# Designing a nanobody against CutA

The target is CutA, a divalent-cation tolerance protein from Euryarchaeota.

Target sequence: MIIVYTTFPDWESAEKVVKTLLKERLIACANLREHRAFYWWEGKIEEDKEVGAILKTREDLWEELKERIKELHPYDVPAIIRIDVDDVNEDYLKWLIEETKK

Its binding site spans helices (including Glu12, Ser13 and Lys16), strands (including Tyr39, Trp41 and Glu46) and loops (Pro9, Asp10 and His73 to Pro78). The binder is a nanobody that meets this surface with CDR2 and CDR3.

Starting binder: QVQLVESGGGLVQAGGSLRLSCAASGYNVSTTNMGWFRQAPGKEREGVAAMYYKVGVILYADSVKGRFTISRDKGKNTVYLQMDSLKPEDTATYYCAAYRLITHGKPTFQWGQGTQVTVSS

Backbone model:
Amino acid sequence: MIIVYTTFPDWESAEKVVKTLLKERLIACANLREHRAFYWWEGKIEEDKEVGAILKTREDLWEELKERIKELHPYDVPAIIRIDVDDVNEDYLKWLIEETKK
Amino acid sequence: QVQLVESGGGLVQAGGSLRLSCAASGYNVSTTNMGWFRQAPGKEREGVAAMYYKVGVILYADSVKGRFTISRDKGKNTVYLQMDSLKPEDTATYYCAAYRLITHGKPTFQWGQGTQVTVSS
């Protein structure tokens, strides 16, 4: 399995995109969390609120999921980060595979 | 270059309605994030309604939820703001905007010239 991480400017866009990805069976689940983001902008450290999305799916769905997120994402250039998972408990993996069957 | 032209402002009694229009040139309103902002004298410009074209999300300021509706007409390349149950505190110059969102950055905006809305008590 893999984890895919991306961030959204608000709850509404995060929820709509995640529900779309679930309905399309591109992900098995998503964990959404509001977080504070800190970054350099025009010579200053800015603080903002975002919604982070932890998406869980099959490794072989990576390319399709990446392209679908780009199509739906409110940001022009979203961060879409793949994290390879070395190991996971077998029952959870079995469930994840079953929920990503179209 | 690109232009946004607002119209439909005016003087209205409290409780009344107005419909603002924003005619776009150089943008396709169906493939651009569009929004409405307002600025009262002595105050900062604030977001009123926003439309994300890719995911189809619409956002409203809490102060206008249930009273204002953003919409678009693809054929006329126009965005609307229907304003119902108007209050004196809605008095402001209303601006149409085309905007871009980037990860970890300030949004960038292209503004219209604005249209005045005055709500009398």

Residues are numbered sequentially along each chain, without an antibody scheme. Every structure and binding outcome here is computed rather than measured. Each mutant is built on, and compared with, the best design so far, called the template.

## 1. L59D and G105S

With L59D and G105S, the computed outcome is strongly negative for binding. In the template, the binder's Leu59 rests against the target's Glu12, while Gly105 grazes the target's Tyr39 and Trp41. The mutant cannot be placed reliably. An aspartate beside Glu12 could cause repulsion, but the two changes cannot be separated.

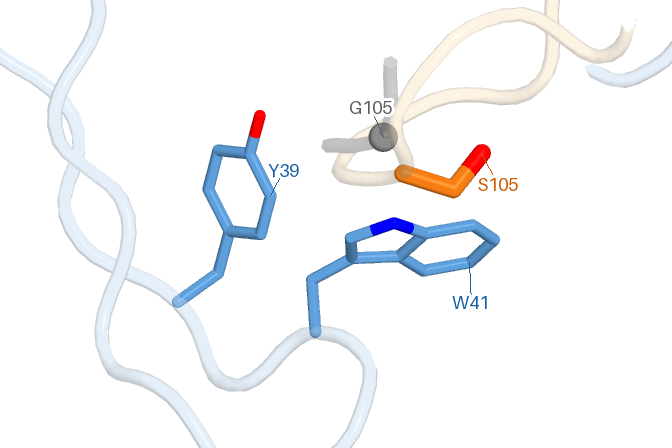
G105S near the target's Tyr39 and Trp41, with the old residue gray, the new one orange and target residues blue. The close-ups each come from a single predicted structure, whose polar contacts are dashed; the text goes by what most predictions agree on, which may be fewer bonds.

## 2. T103S

For T103S, the model reports essentially unaltered binding. Serine keeps threonine's contact with the target's Tyr75 but loses the hydrogen bond to the backbone of Val77, which therefore seems dispensable. The template stays.

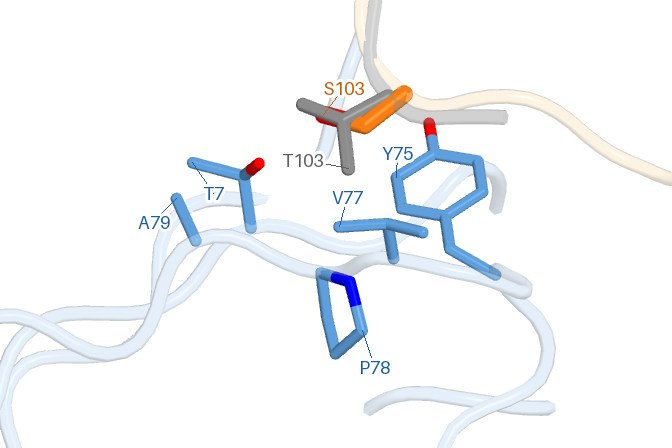
T103S with the target's Tyr75, Val77 and Pro78.

## 3. Y52L

The binder is modified through Y52L, and its predicted affinity holds steady. Tyr52 lies against the target's Pro9, Asp10, Ser13 and Pro74 and hydrogen-bonds to Asp10. Leucine only skims this patch, but the binder's Val55 and Leu59 gain contacts there, perhaps compensating. Tyrosine is retained.

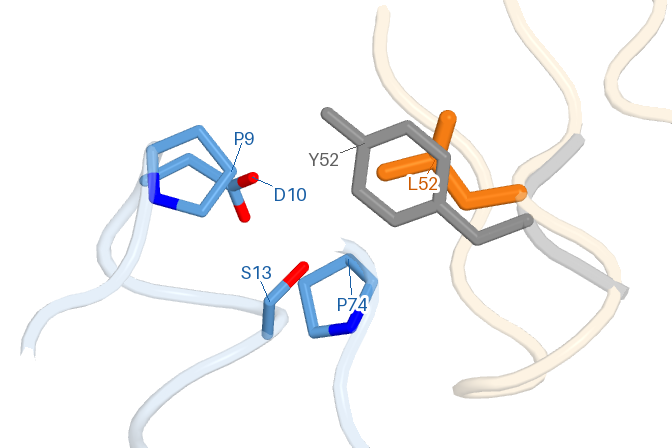
Y52L with the target's Pro9, Asp10, Ser13 and Pro74.

## 4. Y52W, K54S and I102L

Carrying Y52W, K54S and I102L, the binder is greatly impaired in predicted binding. No reliable complex emerges. Serine is too short to copy the hydrogen bonds from the binder's Lys54 to the target backbone at Lys70, His73 and Tyr75. That is one plausible cause, alongside the added bulk at 52; the binder's Ile102 had only marginal contacts to lose.

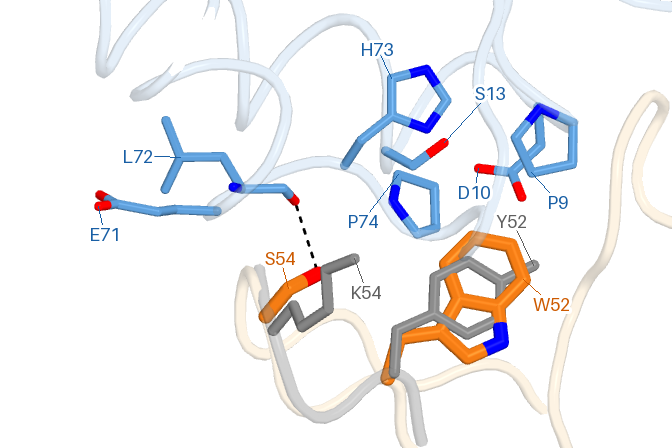
K54S and Y52W with the target's Asp10, Leu72, His73 and Pro74.

## 5. Y52E, K54L and L101M

Y52E, K54L and L101M are expected to make the binder a far weaker partner. Again the model finds no dependable placement. Glutamate would bring negative charge near the target's Asp10, and leucine cannot supply lysine's side-chain hydrogen bonds. The effect of replacing the binder's Leu101, which lies on the target's Pro74 and Tyr75, is unresolved.

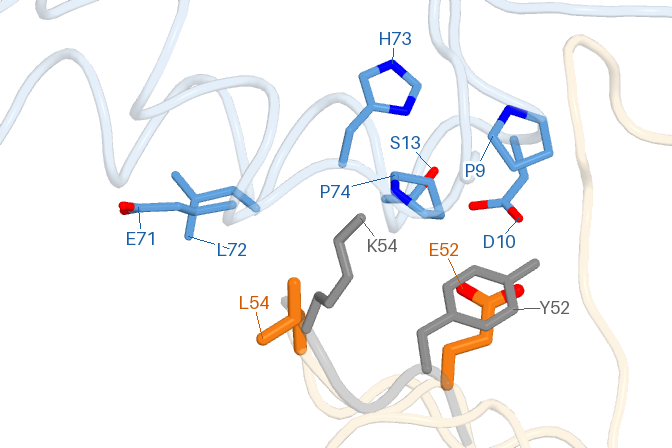
K54L and Y52E with the target's Asp10, Leu72, His73 and Pro74.

## 6. I58L and Y99F

I58L with Y99F is flagged as a predicted affinity gain. Neither position touches the target consistently, before or after, so contacts do not explain the result. An effect on loop shape is conceivable. This mutant becomes the template.

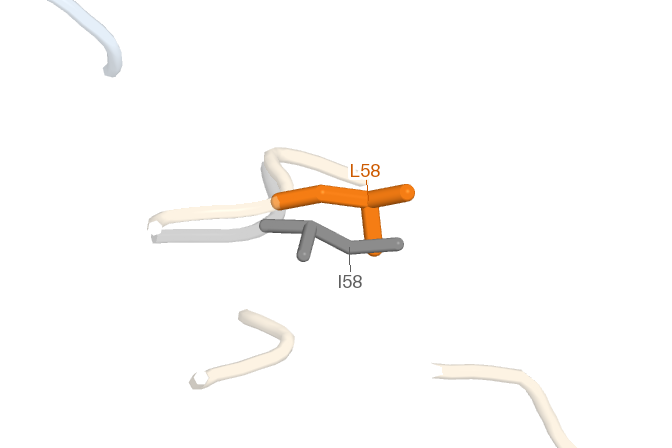
I58L, with no target residue close enough to draw.

## 7. I102V

Against the new template, I102V computes as flat for binding. Both side chains only brush the target's Tyr75, so trimming a methyl group apparently costs little. Isoleucine stays.

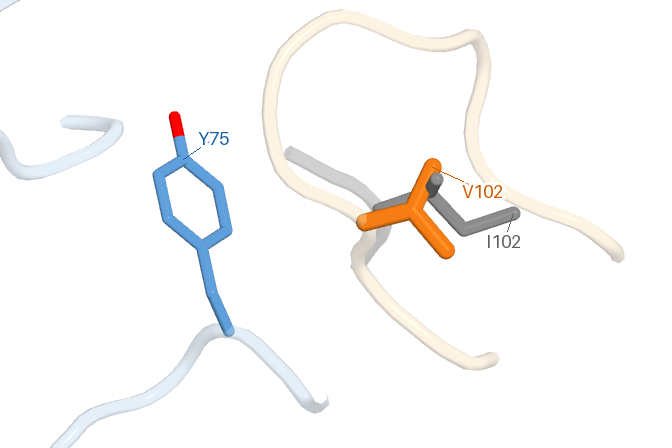
I102V beside the target's Tyr75.

## 8. V55L and K106W

For V55L and K106W, the model gives about the same binding. The binder's Leu55 keeps valine's contacts with the target's Lys16 and Val17 and also reaches Leu72. Trp106 trades lysine's salt bridge to the target's Glu46 for packing against Tyr39, Trp41 and Glu46. Some contacts around the target's Pro74 and Tyr75 disappear, so gains and losses may cancel. Neither change is kept.

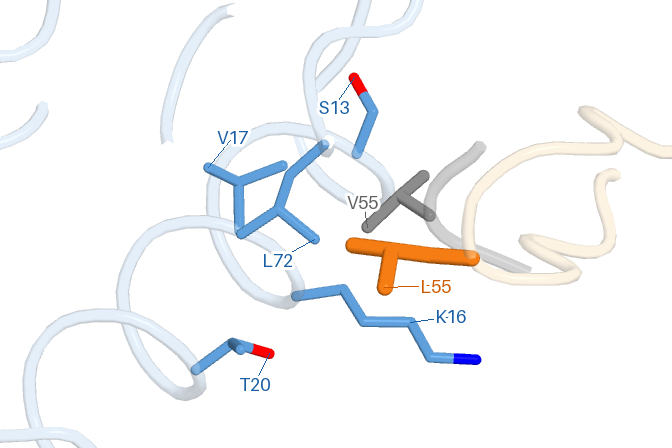
V55L with the target's Lys16, Val17 and Leu72.

## 9. Y52R and L58I

The changes here are Y52R and L58I, and predicted affinity falls sharply. Arg52 forms a salt bridge with the target's Asp10 but gives up tyrosine's contacts with Ser13 and Pro74. Charge pairing may be a poor substitute for that packing, although reverting the binder's position 58, still away from the target, could also contribute.

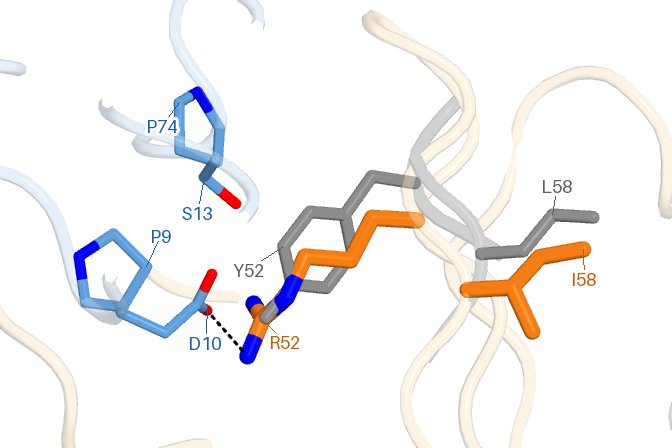
Y52R and L58I, with the target's Pro9, Asp10, Ser13 and Pro74.

## 10. P107A

Carrying P107A, the binder is improved in modelled binding. Neither proline nor alanine makes lasting target contact. However, the binder's Ile102 gains backbone hydrogen bonds to the target's Asp76 and Val77, and its Gly105 gains one to Tyr75. Removing proline's ring probably lets CDR3 settle against this target loop. The mutant becomes the template.

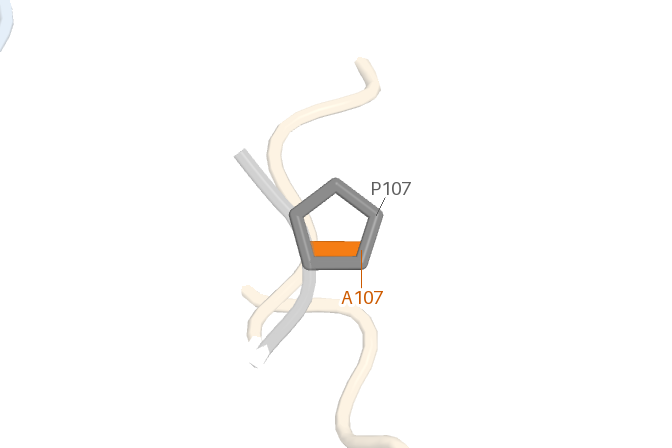
P107A, with no target residue near enough to show.

## 11. L101F, I102F and G105R

L101F, I102F and G105R are expected to make the binder bind more tightly. Phe101 adds the target's Pro9 to leucine's contacts with Pro74 and Tyr75. Phe102 lies against the target's Val77 as well as Trp41. Arg105, where glycine had no side chain, reaches the target's Pro9 and Asp48 and hydrogen-bonds to the Pro9 backbone.

All three positions keep their backbone hydrogen bonds. The larger side chains plausibly fill unused space, though none can be credited alone. This is the new template.

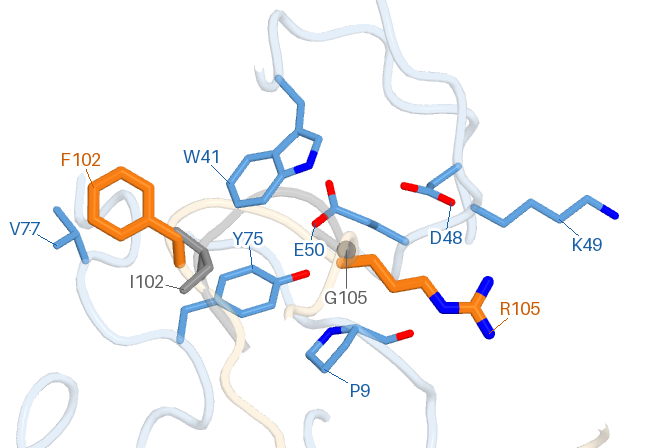
I102F and G105R with the target's Pro9, Trp41, Asp48 and Val77.

## 12. Y52D, V55I and F102Y

Y52D, V55I and F102Y are flagged as a large predicted affinity loss. The binder's Tyr102 preserves phenylalanine's contacts, and Ile55 exchanges the target's Val17 for Leu72. Asp52 retains only a glancing contact with the target's Pro74. Its negative charge near the target's Asp10 makes it the likeliest cause.

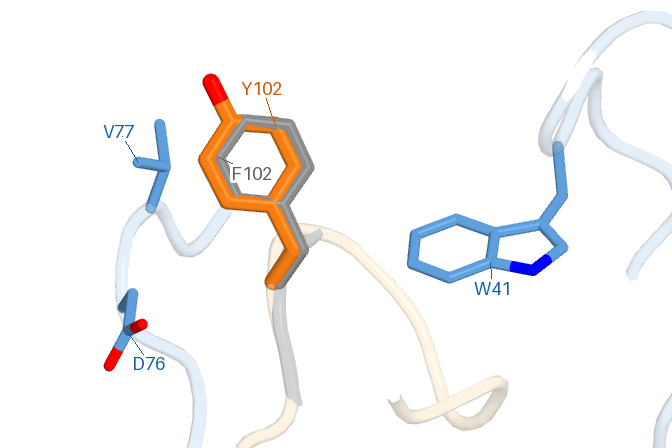
F102Y with the target's Trp41, Asp76 and Val77.

## 13. V57L, F101Y and R105Y

With V57L, F101Y and R105Y, the computed result is strongly negative for binding. Leu57 loses valine's contact with the target's Lys16, while Tyr101 matches phenylalanine's contacts. Tyr105 still touches the target's Pro9 and Asp48 and gains a backbone hydrogen bond to Glu50, but lacks arginine's charge and its bond to Pro9. These modest differences do not clearly account for so large a drop.

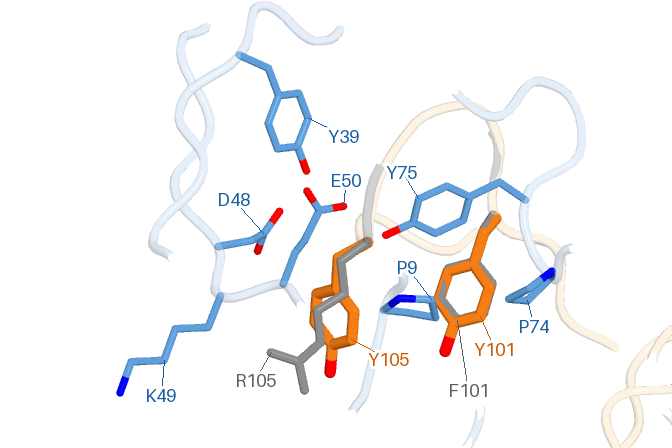
R105Y and F101Y with the target's Pro9, Asp48, Pro74 and Tyr75.

## 14. Y52K and H104R

For Y52K and H104R, the model reports severely impaired binding. The binder shifts on the target. Lys52 holds none of tyrosine's contacts, Arg104 touches the target's Pro9 instead of Tyr39 and Glu50, and the binder's Val55 leaves the target's Lys16 and Val17. Either change could drive this displacement.

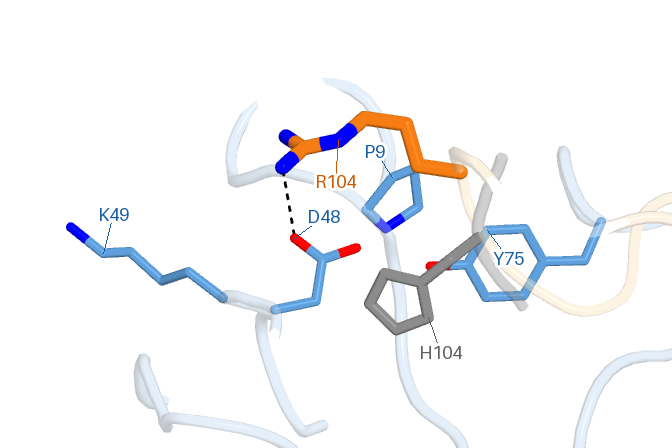
H104R, with the old binder laid onto the new pose, near the target's Pro9, Asp48, Lys49 and Tyr75.

## 15. Y52W and R105Q

Y52W and R105Q modify the binder, and its predicted affinity falls steeply. Trp52 still reaches the target's Asp10 and Pro74 but loses Pro9 and Ser13. Gln105 hydrogen-bonds to the target backbone at Lys49 instead of Pro9 and Tyr75. The binder's Phe101 also loses the target's Pro9 and Pro74, suggesting that packing around these prolines is disturbed.

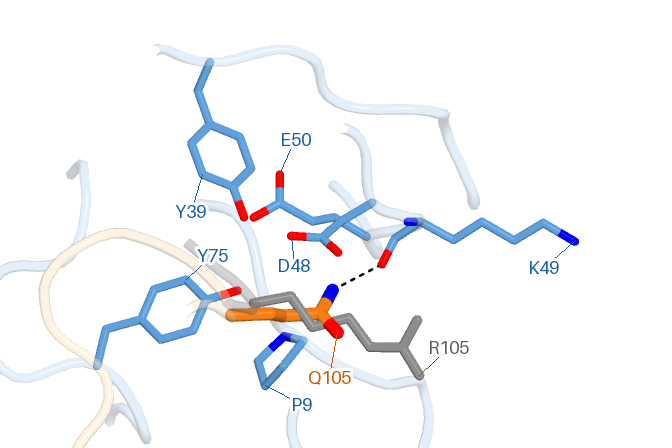
R105Q with the target's Pro9, Asp48, Lys49 and Tyr75.

## 16. R100G and R105T

Carrying R100G and R105T, the binder is expected to bind far less well. Gly100 abolishes the salt bridge to the target's Asp76. Thr105 still contacts the target's Pro9 and Asp48 but loses the hydrogen bond to Pro9. Removing both positive charges from an acidic neighbourhood is a plausible cause, and glycine may also loosen CDR3.

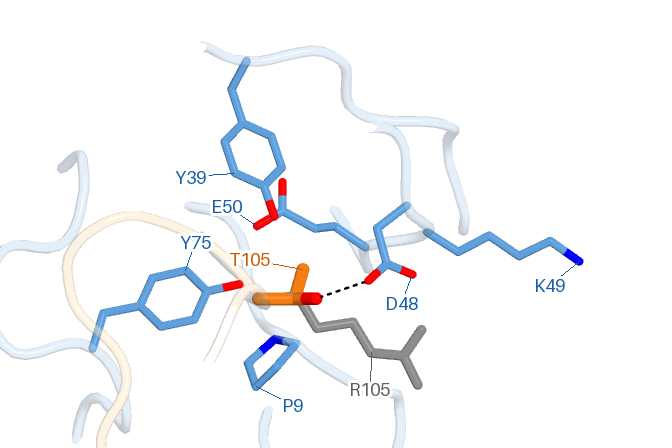
R105T with the target's Pro9, Asp48, Glu50 and Tyr75.

## 17. V57D, L59I and T103M

V57D, L59I and T103M render the binder much weaker in the prediction. Asp57 gains a salt bridge with the target's Lys16 but loses valine's contact with Glu12, whose charge may repel it. Ile59 loses the target's Asp10, while Met103, like threonine, touches Val77. The new ion pair does not rescue this combination.

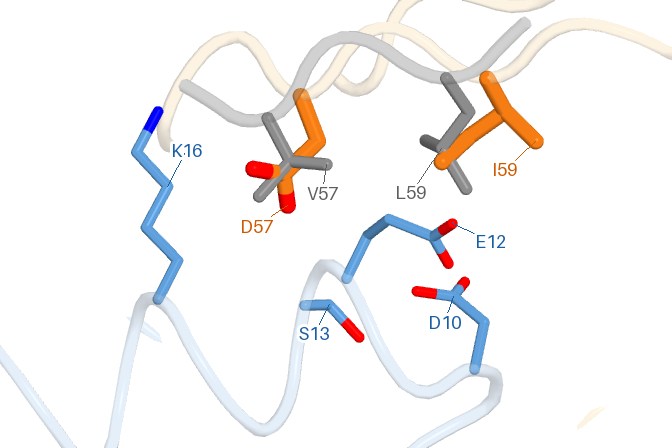
V57D and L59I with the target's Asp10, Glu12, Ser13 and Lys16.

## 18. K54G

K54G is flagged as a predicted affinity loss. Glycine merely grazes the target's Glu71 and Leu72, and the hydrogen bonds to the backbone of Lys70, His73 and Tyr75 vanish. This lone change supports a real role for the binder's Lys54 in the model. Its ammonium group probably suits the carbonyls exposed where the target helix ends.

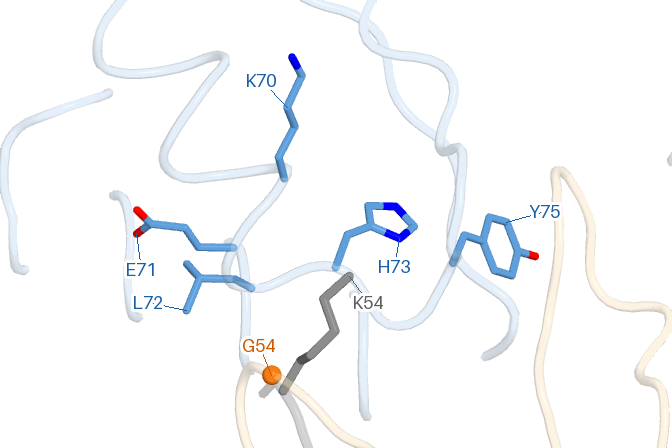
K54G with the target's Lys70, Leu72, His73 and Tyr75.

## 19. N33W and F101M

With N33W and F101M, the computed outcome is negative for binding. In CDR1, Trp33 turns asparagine's faint contact with the target's Pro74 into packing and a hydrogen bond to its backbone. Yet Met101 loses Pro74, and the binder's Tyr52 moves from the target's Pro9 and Asp10 toward His73. Tryptophan may be crowding an occupied patch. The template stays.

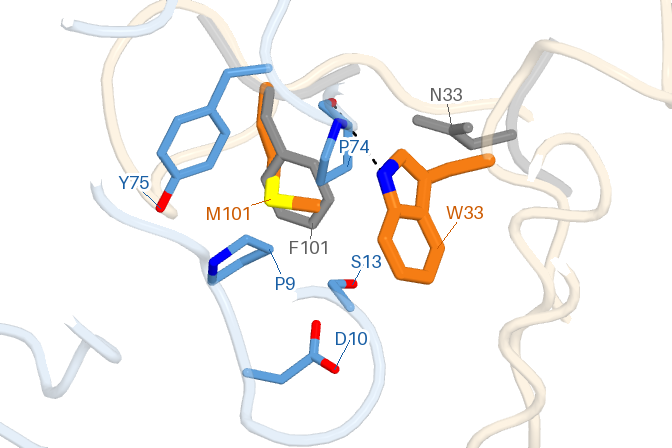
F101M and N33W with the target's Pro9, Asp10, Pro74 and Tyr75.

## What the predictions favor

The best design is mutant 11, which carries I58L, Y99F, L101F, I102F, G105R and P107A. Its modelled interface is confident, and it is predicted to bind far better than the start.

Final binder: QVQLVESGGGLVQAGGSLRLSCAASGYNVSTTNMGWFRQAPGKEREGVAAMYYKVGVLLYADSVKGRFTISRDKGKNTVYLQMDSLKPEDTATYYCAAFRFFTHRKATFQWGQGTQVTVSS

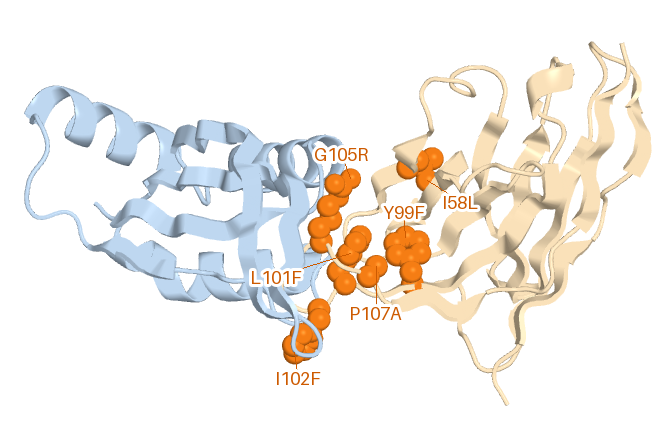
The final complex, with the target pale blue, the binder pale orange and side chains that differ from the start as orange spheres.

In CDR2, the predictions favor lysine at 54, bonding to the target backbone at Lys70, His73 and Tyr75, and nonpolar side chains at 55, 57 and 59 along the target helix bearing Glu12 and Lys16. Position 52 suits tyrosine, with leucine tolerated. Every mutant with a charge or tryptophan there fares much worse, though always alongside other changes.

In CDR3, they favor backbone pairing with the target's Tyr75 to Val77, apparently helped by alanine in place of proline at 107. Phenylalanines at 101 and 102 cover the target's prolines and Trp41, and arginines at 100 and 105 lie by its Asp76 and Asp48, although these side chains are only tested in combinations. Leu58 and Phe99 of the binder help as a pair without steady contact.

The predictions argue against stripping the binder's Lys54 or those arginines, placing acidic residues near the target's Asp10 and Glu12, and accepting a new salt bridge at the expense of existing packing.